Engineer: The nanobody covers a patch of a putative amino acid kinase from Methanocella, made up of one face of a helix and the loops nearby.

The target sequence, possibly a single domain, is MVMLFVLKLGGSLFGHAPDILRRVADSGSDVLVVPGGGPFADLIREIDLERGLSANAAHWMAVLAMDQYAYYLHDKTGIELTPLLVRKKGVRIILPYEVLRRQDELPHSWDVTSDTIAAWMAYKTASDFIKATDVDGVMLEGQLQETVDASTLKGRETCVDRAMPGFLVEHGMDALIINGTVEGRLEDALKGKTVKGTKIRGK

The starting nanobody is EVQLVESGGGQVETGGSLRLSCQASGSPISGYLFAWFRQRPGKEREFVATITPVIGSTTYGSSVKGRFTISRDNAKSTVYLQMNSLKPEDTAVYYCYAWLNGYESWGQGTQVTVSS

Here is the predicted structure of the unmutated complex.
């Protein structure tokens, strides 16, 4: 059986993302990359604040923004795009719009962003879930949590979106949060080594 | 959770200028989308301006475009609203707003009063 990781790149990593993905592509691990919305989704939020968008419109526009970011990453890295949510060897970048149009299972709200979408994709493929971000992990009271239960994060603003803790609890699913800006850290995590970060347990 | 405190409000004559500041604490602000809203007397809260986190794109409400400028200084954890050519209809409580990951944060507001 192919060991597959679903890797979500946080929007804050926009400037680092091509270099991170090149190192992931060279790692020998099998990875499905879920792009965030990056600056593209920021524009959708701005339009919503100014003009108002229906929940459905905001949701699909933000998902399409993730596809736009996927094409940017493809242009910078050469890593293959795919509209298919399947386990497969190698490194690929998902095009989320097609997947989510066919399997529209998530709430259409700003509580759900690319974090929860990536968690859902990891769940659907029975894959390990890693979010790379620009902080070392989940901070509670100024302290990095090596391990934390997802239930304790519900309603608390951290480095993951509002919906993800509840999703992890509901599905009994774990997530690993790491700082993607630290050279070698993501690559070590993909090899199964213990790295600085947070394991969020799905309980 | 980011906490927001506005300052720089006050009284000013028509045609004058004010600069509002929004000091953020509790988290680094680089990933946050920031906005200013205002509530004029007897009116609903209305959009004034936004600034995005990565590329710094800005958008303005039609009634303030060309007169107001939003900016951010991530190193100082501060967001600004420069208000020029002020009019009596700009009299309002101005609120700083931050958004990240589905969480909204609001300041308590600062009063701007523009006299004739």
């Amino acid at each position: 059986m192919v060991m597959l990781f679903v890797l979500k790149l946080g929007g804050s990593l926009f400037g680092h993302a091509p270099d991170i993905l090149r190192r992931v592509a060279d790692s020998g691990s099998d990875v499905l990359v879920v792009p965030g919305g990056g600056p593209f989704a920021d524009l959708i939020r701005e339009i919503d604040l100014e003009r108002g968008l229906s929940a459905n419109a905001a949701h699909w526009m933000a998902v399409l923004a993730m596809d736009q970011y996927a094409y940017y990453l493809h242009d910078k890295t050469g890593i293959e795009l795919t509209p298919l949510l399947v386990r497969k060897k190698g490194v690929r970048i998902i095009l989320p719009y097609e997947v989510l149009r066919r399997q529209d299972e998530l709430p259409h709200s700003w509580d759900v962003t690319s974090d929860t979408i990536a968690a859902w994709m990891a769940y659907k493929t029975a894959s390990d879930f890693i979010k790379a971000t620009d902080v070392d992990g989940v901070m509670l009271e100024g302290q990095l949590q090596e391990t934390v239960d997802a239930s304790t994060l519900k309603g608390r603003e951290t480095c993951v979106d509002r919906a993800m803790p509840g999703f992890l609890v509901e599905h009994g699913m774990d997530a690993l949060i790491i700082n993607g800006t630290v050279e070698g850290r993501l690559e070590d995590a993909l090899k199964g080594k213990t790295v600085k970060g947070t394991k969020i347990r799905g309980k | 959770e980011v906490q927001l405190v506005e300052s720089g409000g006050g009284q000013v004559e028509t045609g004058g200028s004010l600069r509002l500041s929004c000091q953020a604490s509790g988290s680094p602000i680089s990933g946050y989308l920031f906005a200013w809203f205002r509530q004029r007397p007897g009116k609903e809260r209305e959009f004034v301006a936004t600034i995005t986190p990565v590329i710094g794109s800005t958008t303005y409400g039609s009634s303030v475009k060309g007169r107001f400028t939003i900016s951010r200084d991530n190193a100082k954890s501060t967001v600004y609203l420069q208000m020029n050519s002020l009019k009596p209809e700009d009299t309002a409580v101005y609120y700083c707003y931050a958004w990240l990951n589905g969480y909204e944060s609001w300041g308590q507001g600062t009063q701007v009063t523009v006299s004739s």

What holds them together?

Analyst: The structures and outcomes are all computed, and none comes from an experiment. With each chain numbered sequentially, the target helix presents Pro39, Asp42, Arg45, Glu46, Leu49 and Glu50. The binder's CDR2 and framework lie along it, while CDR3 reaches Arg45, Trp110 and the loop from Gly155 to Arg162. Each round is compared with the template, meaning the best design so far.

Engineer: What happens with Ser57→Arg in CDR2 and Trp99→Phe in CDR3?

Analyst: The pair is predicted to be helpful and enters the template. Ser57 only grazes the target's Glu46, whereas arginine forms a salt bridge with it and rests on Leu43. Phe99 keeps tryptophan's contacts with the target's Arg45 and Trp110, and the binder's Thr50 lets go of Glu46. The salt bridge is a plausible source of the gain, but neither mutation is tested alone.

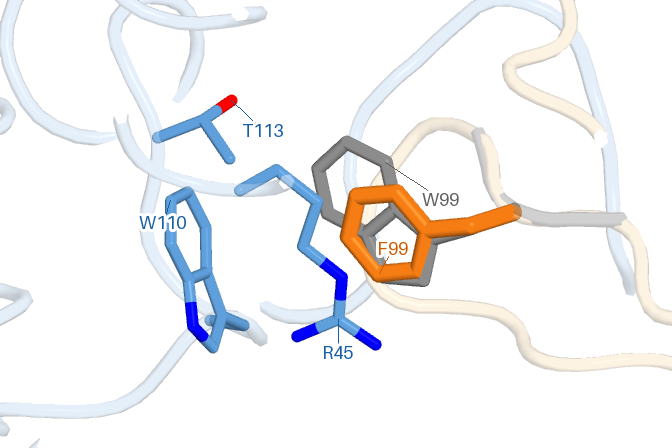
Trp99→Phe beside the target's Arg45 and Trp110, with the old side chain gray, the new one orange and target residues blue. Throughout, dashed lines are the polar contacts of just the one model drawn; the description keeps to bonds found in a majority of the models.

Engineer: How about Thr52→Ser in CDR2, with Tyr97→Glu, Leu100→Val and Gly102→Lys in CDR3?

Analyst: That set is predicted to be very harmful, and the template stays. No reliable complex emerges, so I can only describe what is at stake. Thr52 rests on the target's Asp42, Tyr97 hydrogen bonds to Arg45 and covers Leu49, and Leu100 and Gly102 make only glancing contacts. No single mutation can be blamed.

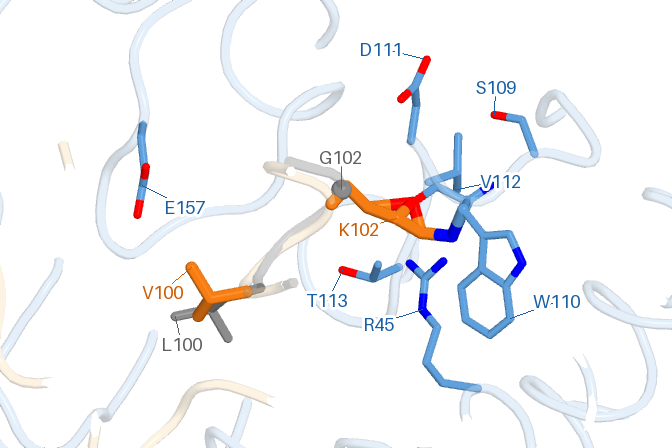
Gly102→Lys and Leu100→Val, with target residues including Trp110, Asp111 and Glu157.

Engineer: And Thr52→His alone?

Analyst: It is predicted to be harmful, so threonine stays. Histidine reaches beyond the target's Asp42 to Glu46 and Pro39, hydrogen bonding to the proline's backbone. However, the binder's Ile55 loses Pro39 and its Thr59 loses Glu46, although Thr50 regains some contact there. The larger ring seems to make its contacts at its neighbours' expense.

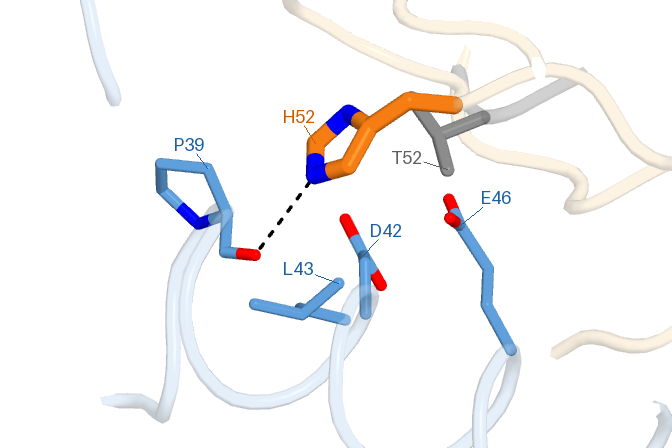
Thr52→His among the target's Pro39, Asp42, Leu43 and Glu46.

Engineer: What about Ile55→Tyr in CDR2, plus Tyr97→Ile, Asn101→Thr and Ser105→Asn in CDR3?

Analyst: Together they are predicted to be severely harmful and are dropped. The binder's placement becomes uncertain. In the template, Ile55 sits on the target's Pro39, Tyr97 holds Arg45, Asn101 hydrogen bonds to the backbone of Thr158 and Arg162, and Ser105 brushes Glu157. Several anchors change at once, so the cause is unresolved.

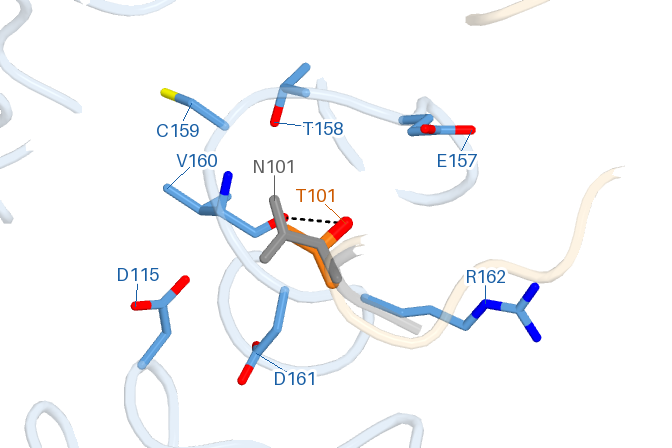
Asn101→Thr beside the target loop from Glu157 to Arg162.

Engineer: Suppose the round is Arg57→Leu with Phe99→Lys?

Analyst: This is predicted to be strongly harmful, and neither is kept. Leu57 touches the target's Asp42 and Leu43 but cannot form the salt bridge to Glu46. Lys99 abandons Arg45 and Trp110 to pair with Asp48. New hydrogen bonds appear elsewhere, yet the binder's Tyr97 loses Arg45 and its framework loosens on Leu49 and Glu50. The new polar contacts apparently cannot make up for that.

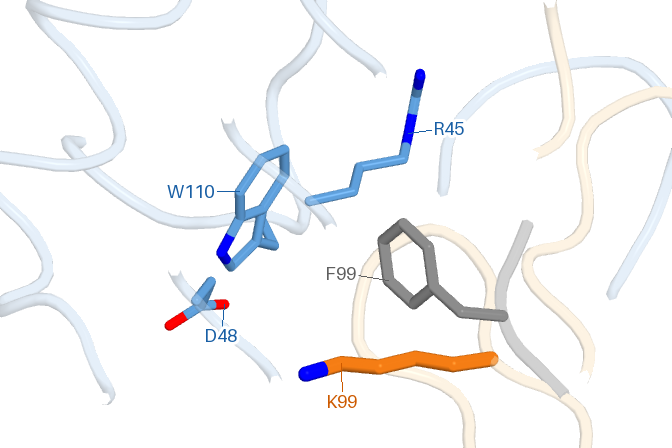
Phe99→Lys with the target's Arg45, Asp48 and Trp110.

Engineer: What does Tyr103→Phe do in CDR3?

Analyst: It is predicted to be harmless, with no real gain, so the template keeps tyrosine. Both rings lie against the target's Gly155, Arg156, Glu157 and Arg162. Removing the hydroxyl costs a hydrogen bond to the Arg156 backbone, which suggests that the ring does most of the work.

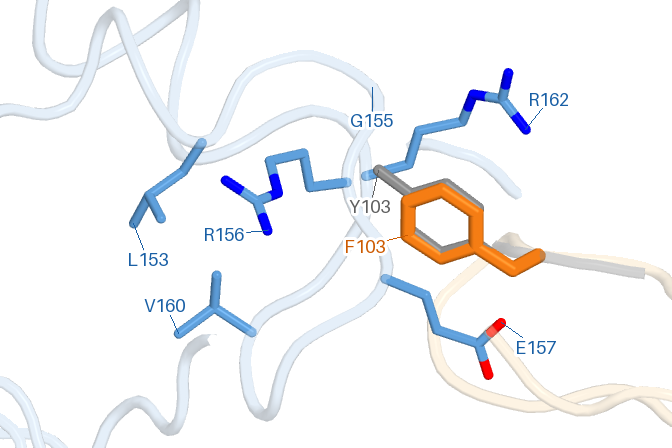
Tyr103→Phe with the target's Gly155, Arg156, Glu157 and Arg162.

Engineer: And Tyr32→Trp in CDR1, with Tyr97→Ala, Gly102→Asp and Glu104→Asp in CDR3?

Analyst: The combination is predicted to be highly harmful and is set aside. It yields no trustworthy binding mode. The template's Tyr32 hydrogen bonds to the target's Glu157, while Tyr97 and Glu104 both hold Arg45, the latter by a salt bridge. Shortening those two could release Arg45, but the side chain added at 102 is also a suspect.

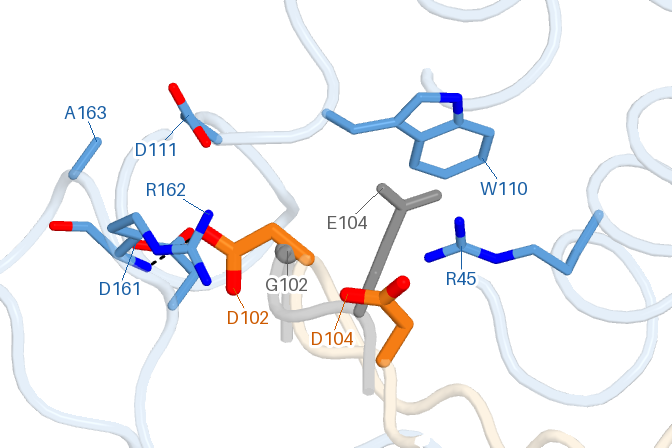
Gly102→Asp and Glu104→Asp, with target residues including Arg45, Asp111 and Asp161.

Engineer: How does Phe99→Asn fare with Ser105→Lys?

Analyst: The pair is predicted to be very harmful, leaving the template as it is. Asn99 still meets the target's Arg45 but loses Trp110, and Lys105 finds no lasting partner. The binder's Tyr97 and Glu104 also lose their bonds to Arg45. My inference is that a ring at 99 helps hold that arginine in place.

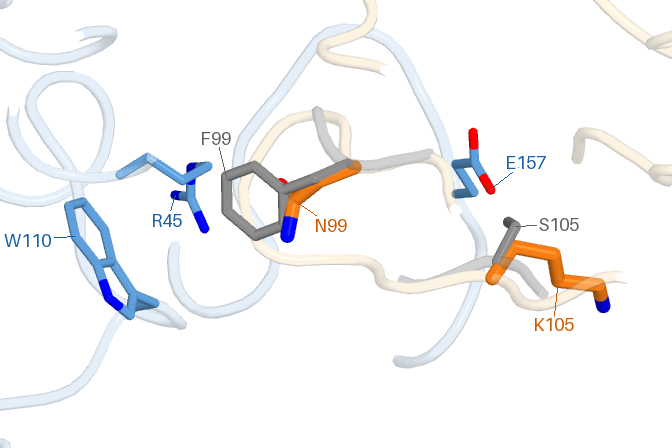
Phe99→Asn and Ser105→Lys with the target's Arg45, Trp110 and Glu157.

Engineer: What about Tyr32→Phe, Pro53→Arg in CDR2, Tyr97→Trp and Gly102→Phe?

Analyst: These are predicted to be severely harmful, and none carries forward. There is no dependable structure to inspect. Phe32 lacks the hydroxyl that bonds to the target's Glu157, Arg53 replaces a rigid proline resting on Asp42, and both 97 and 102 grow bulkier. Crowding is possible, but I cannot separate the effects.

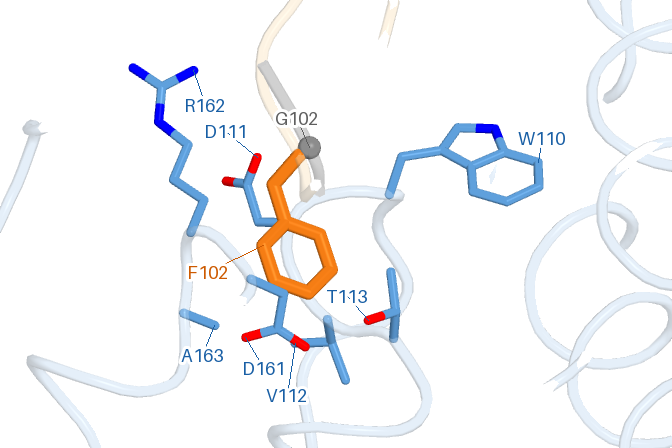
Gly102→Phe, with the variant overlaid on the template's pose, near the target's Trp110, Asp111 and Arg162.

Engineer: Take Val54→Glu in CDR2, with Leu100→Arg, Asn101→Arg and Tyr103→Phe. What follows?

Analyst: This round is predicted to be helpful, and all four join the template. Arg101 keeps asparagine's backbone hydrogen bonds and its contacts with the target's Val160 and Asp161, and adds Cys159, despite lying near the positive Lys131. Glu54 gives up valine's contacts with Phe14 and Pro39, Arg100 only skims the target, and Phe103 sits as tyrosine does. Since Tyr103→Phe alone is neutral, the gain probably lies among the other three, though the contacts do not clearly explain it.

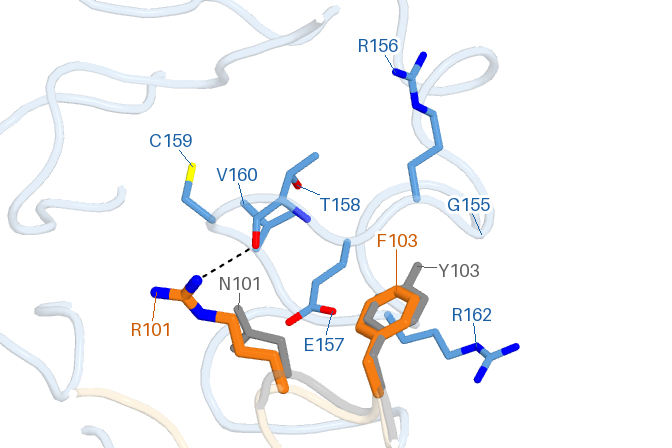
Asn101→Arg and Tyr103→Phe along the target loop from Gly155 to Arg162.

Engineer: From there, what about Glu54→His and Arg101→Thr?

Analyst: They are predicted to be strongly harmful and are not adopted. His54 makes more contact than glutamate, settling against the target's Gly11, Gly38 and Pro39 and hydrogen bonding to Asp42. Thr101, though, touches only Thr113 and Asp161 and loses the backbone bonds, even if the binder's Arg100 picks up Thr158. The weaker hold on that loop may outweigh what histidine adds.

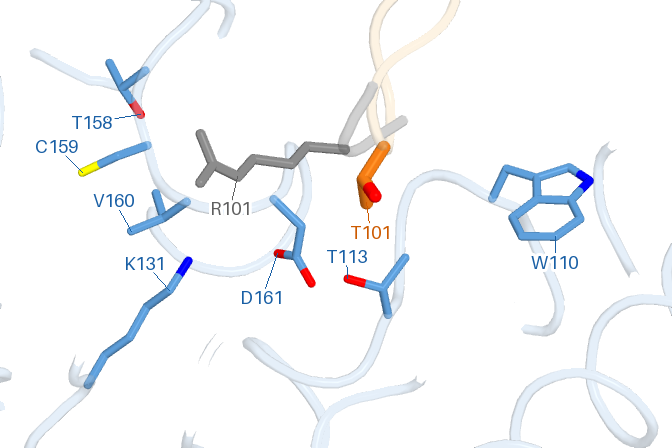
Arg101→Thr, with target residues including Thr113, Thr158 and Asp161.

Engineer: And Tyr32→Trp with Leu33→Ile, both in CDR1?

Analyst: Those are predicted to be harmless but no improvement, so the template stands. Trp32 still lies on the target's Glu157 without tyrosine's hydrogen bond, and the binder's Ser27 supplies one instead. Ile33 keeps Arg45 and adds Asp42. The losses and gains seem to balance.

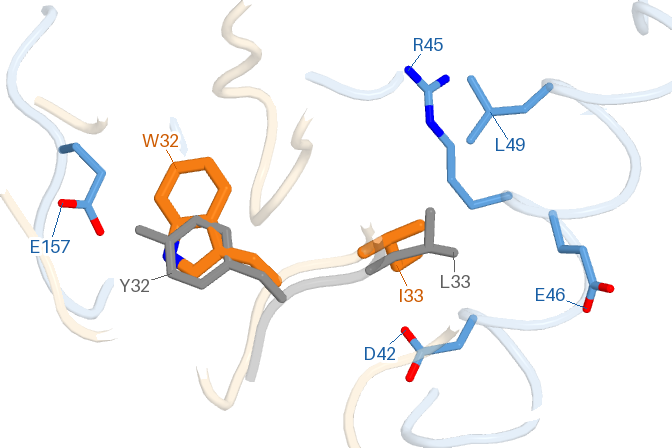
Leu33→Ile and Tyr32→Trp, with target residues including Asp42, Arg45 and Glu157.

Engineer: What does Thr59→Ser do in CDR2?

Analyst: This mutation is predicted to be helpful and goes into the template. Serine keeps threonine's hydrogen bond to the target's Glu46 and adds one to Glu50. Without the methyl group, the hydroxyl is probably freer to sit between the two carboxylates.

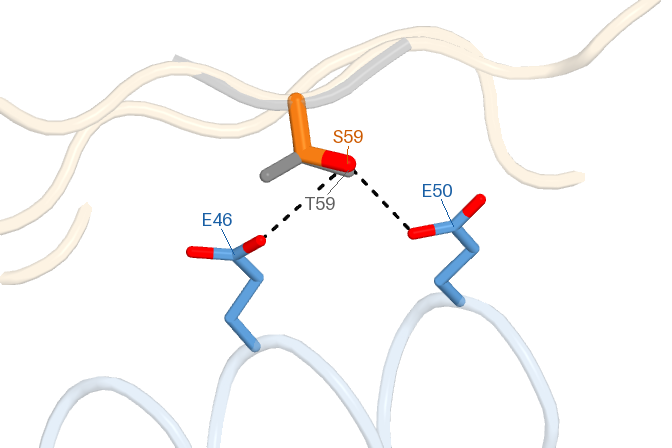
Thr59→Ser with the target's Glu46 and Glu50.

Engineer: How about Phe99→Trp with Phe103→Arg?

Analyst: That pairing is predicted to be very harmful, so both phenylalanines stay. Trp99 meets the same target residues, Arg45 and Trp110. Arg103 hydrogen bonds to the Arg156 backbone, but it loses Gly155 and brings a positive charge close to Arg162. Repulsion there is a likely cause, although tryptophan may share the cost.

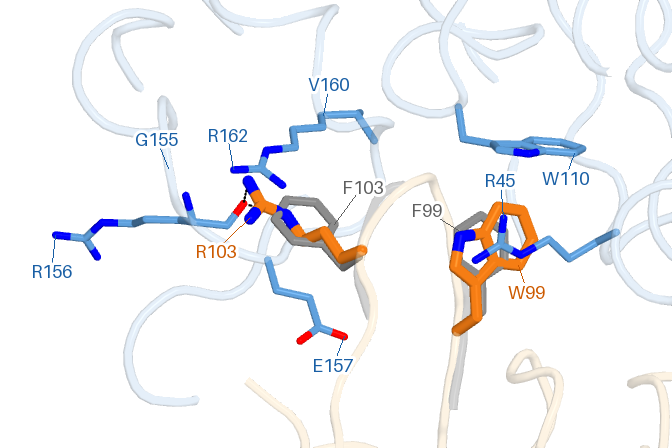
Phe103→Arg and Phe99→Trp, with target residues including Arg45, Trp110 and Arg162.

Engineer: And Gly102→Asp by itself?

Analyst: Even alone it is predicted to be severely harmful, and glycine stays. No credible complex forms. Gly102 lies lightly against the target's Trp110, Asp111 and Arg162, so there may be no room for a side chain, or CDR3 may need glycine's backbone flexibility. Either would fit the rounds with lysine and phenylalanine here, and means their accompanying mutations cannot be judged.

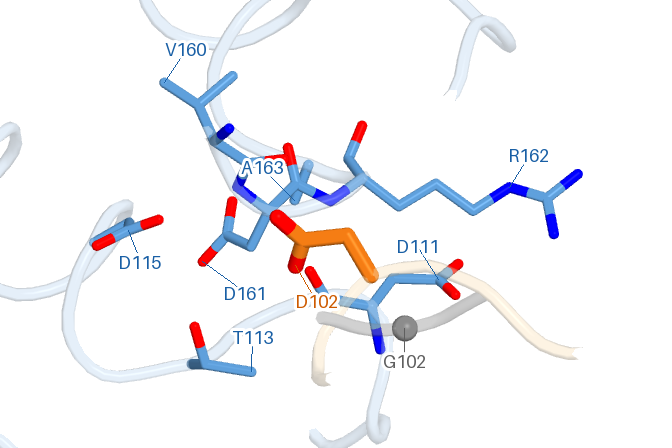
Gly102→Asp, with the variant overlaid on the template's pose, near the target's Asp111, Asp161 and Arg162.

Engineer: What about Phe99→Met?

Analyst: Methionine is predicted to be harmful and is not kept. It stays on the target's Arg45 but loses Trp110, while the binder's Leu33 gains Leu49. Lysine and asparagine lose Trp110 too, so an aromatic ring seems better suited to spanning both residues.

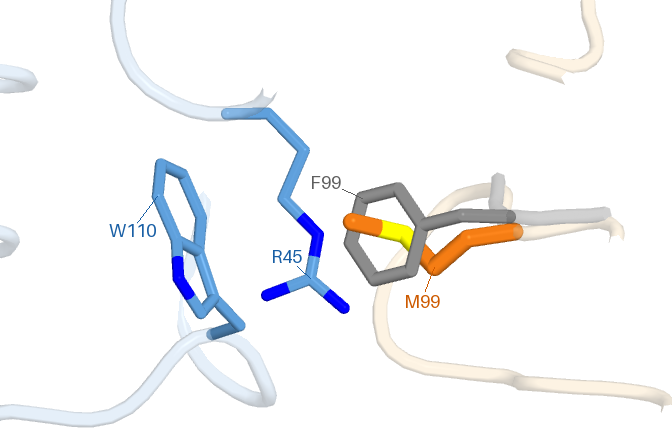
Phe99→Met with the target's Arg45 and Trp110.

Engineer: Which design comes out best?

Analyst: The one carrying Val54→Glu, Ser57→Arg, Thr59→Ser, Trp99→Phe, Leu100→Arg, Asn101→Arg and Tyr103→Phe. It is predicted to be far better than the start, with a confidently modelled interface.

Its sequence is EVQLVESGGGQVETGGSLRLSCQASGSPISGYLFAWFRQRPGKEREFVATITPEIGRTSYGSSVKGRFTISRDNAKSTVYLQMNSLKPEDTAVYYCYAFRRGFESWGQGTQVTVSS

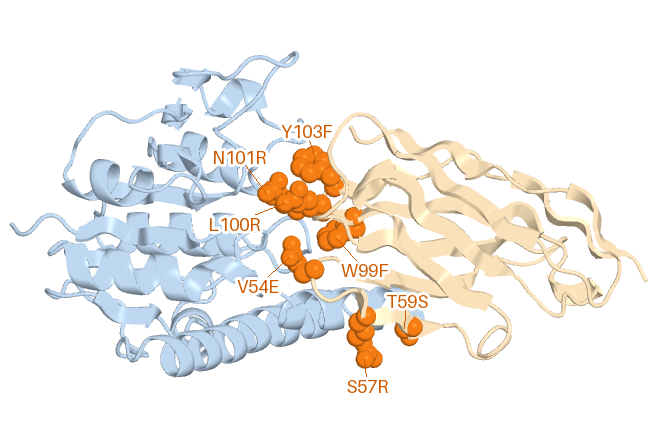
The whole final complex, with the target pale blue, the binder pale orange and the side chains that differ from the start as orange spheres.

Engineer: So what does this target want from a binder?

Analyst: Along the helix, the predictions favor arginine at binder position 57 for the target's Glu46, serine at 59 for Glu46 and Glu50, and a compact residue at 52. The framework's Phe37 and Phe47 cover Leu49. At the target's Arg45 they favor phenylalanine at 99, which also reaches Trp110, alongside Tyr97 and Glu104, though neither of those is varied alone. Along the target loop they favor an aromatic ring at 103, a residue at 101 that preserves the backbone hydrogen bonds, as arginine does, and glycine at 102.

They disfavor a side chain at 102, a nonaromatic residue at 99 and histidine at 52, and less certainly threonine at 101 or a positive charge at 103. Extra contacts are a poor bargain in these predictions when they displace the existing hold on the helix or the loop.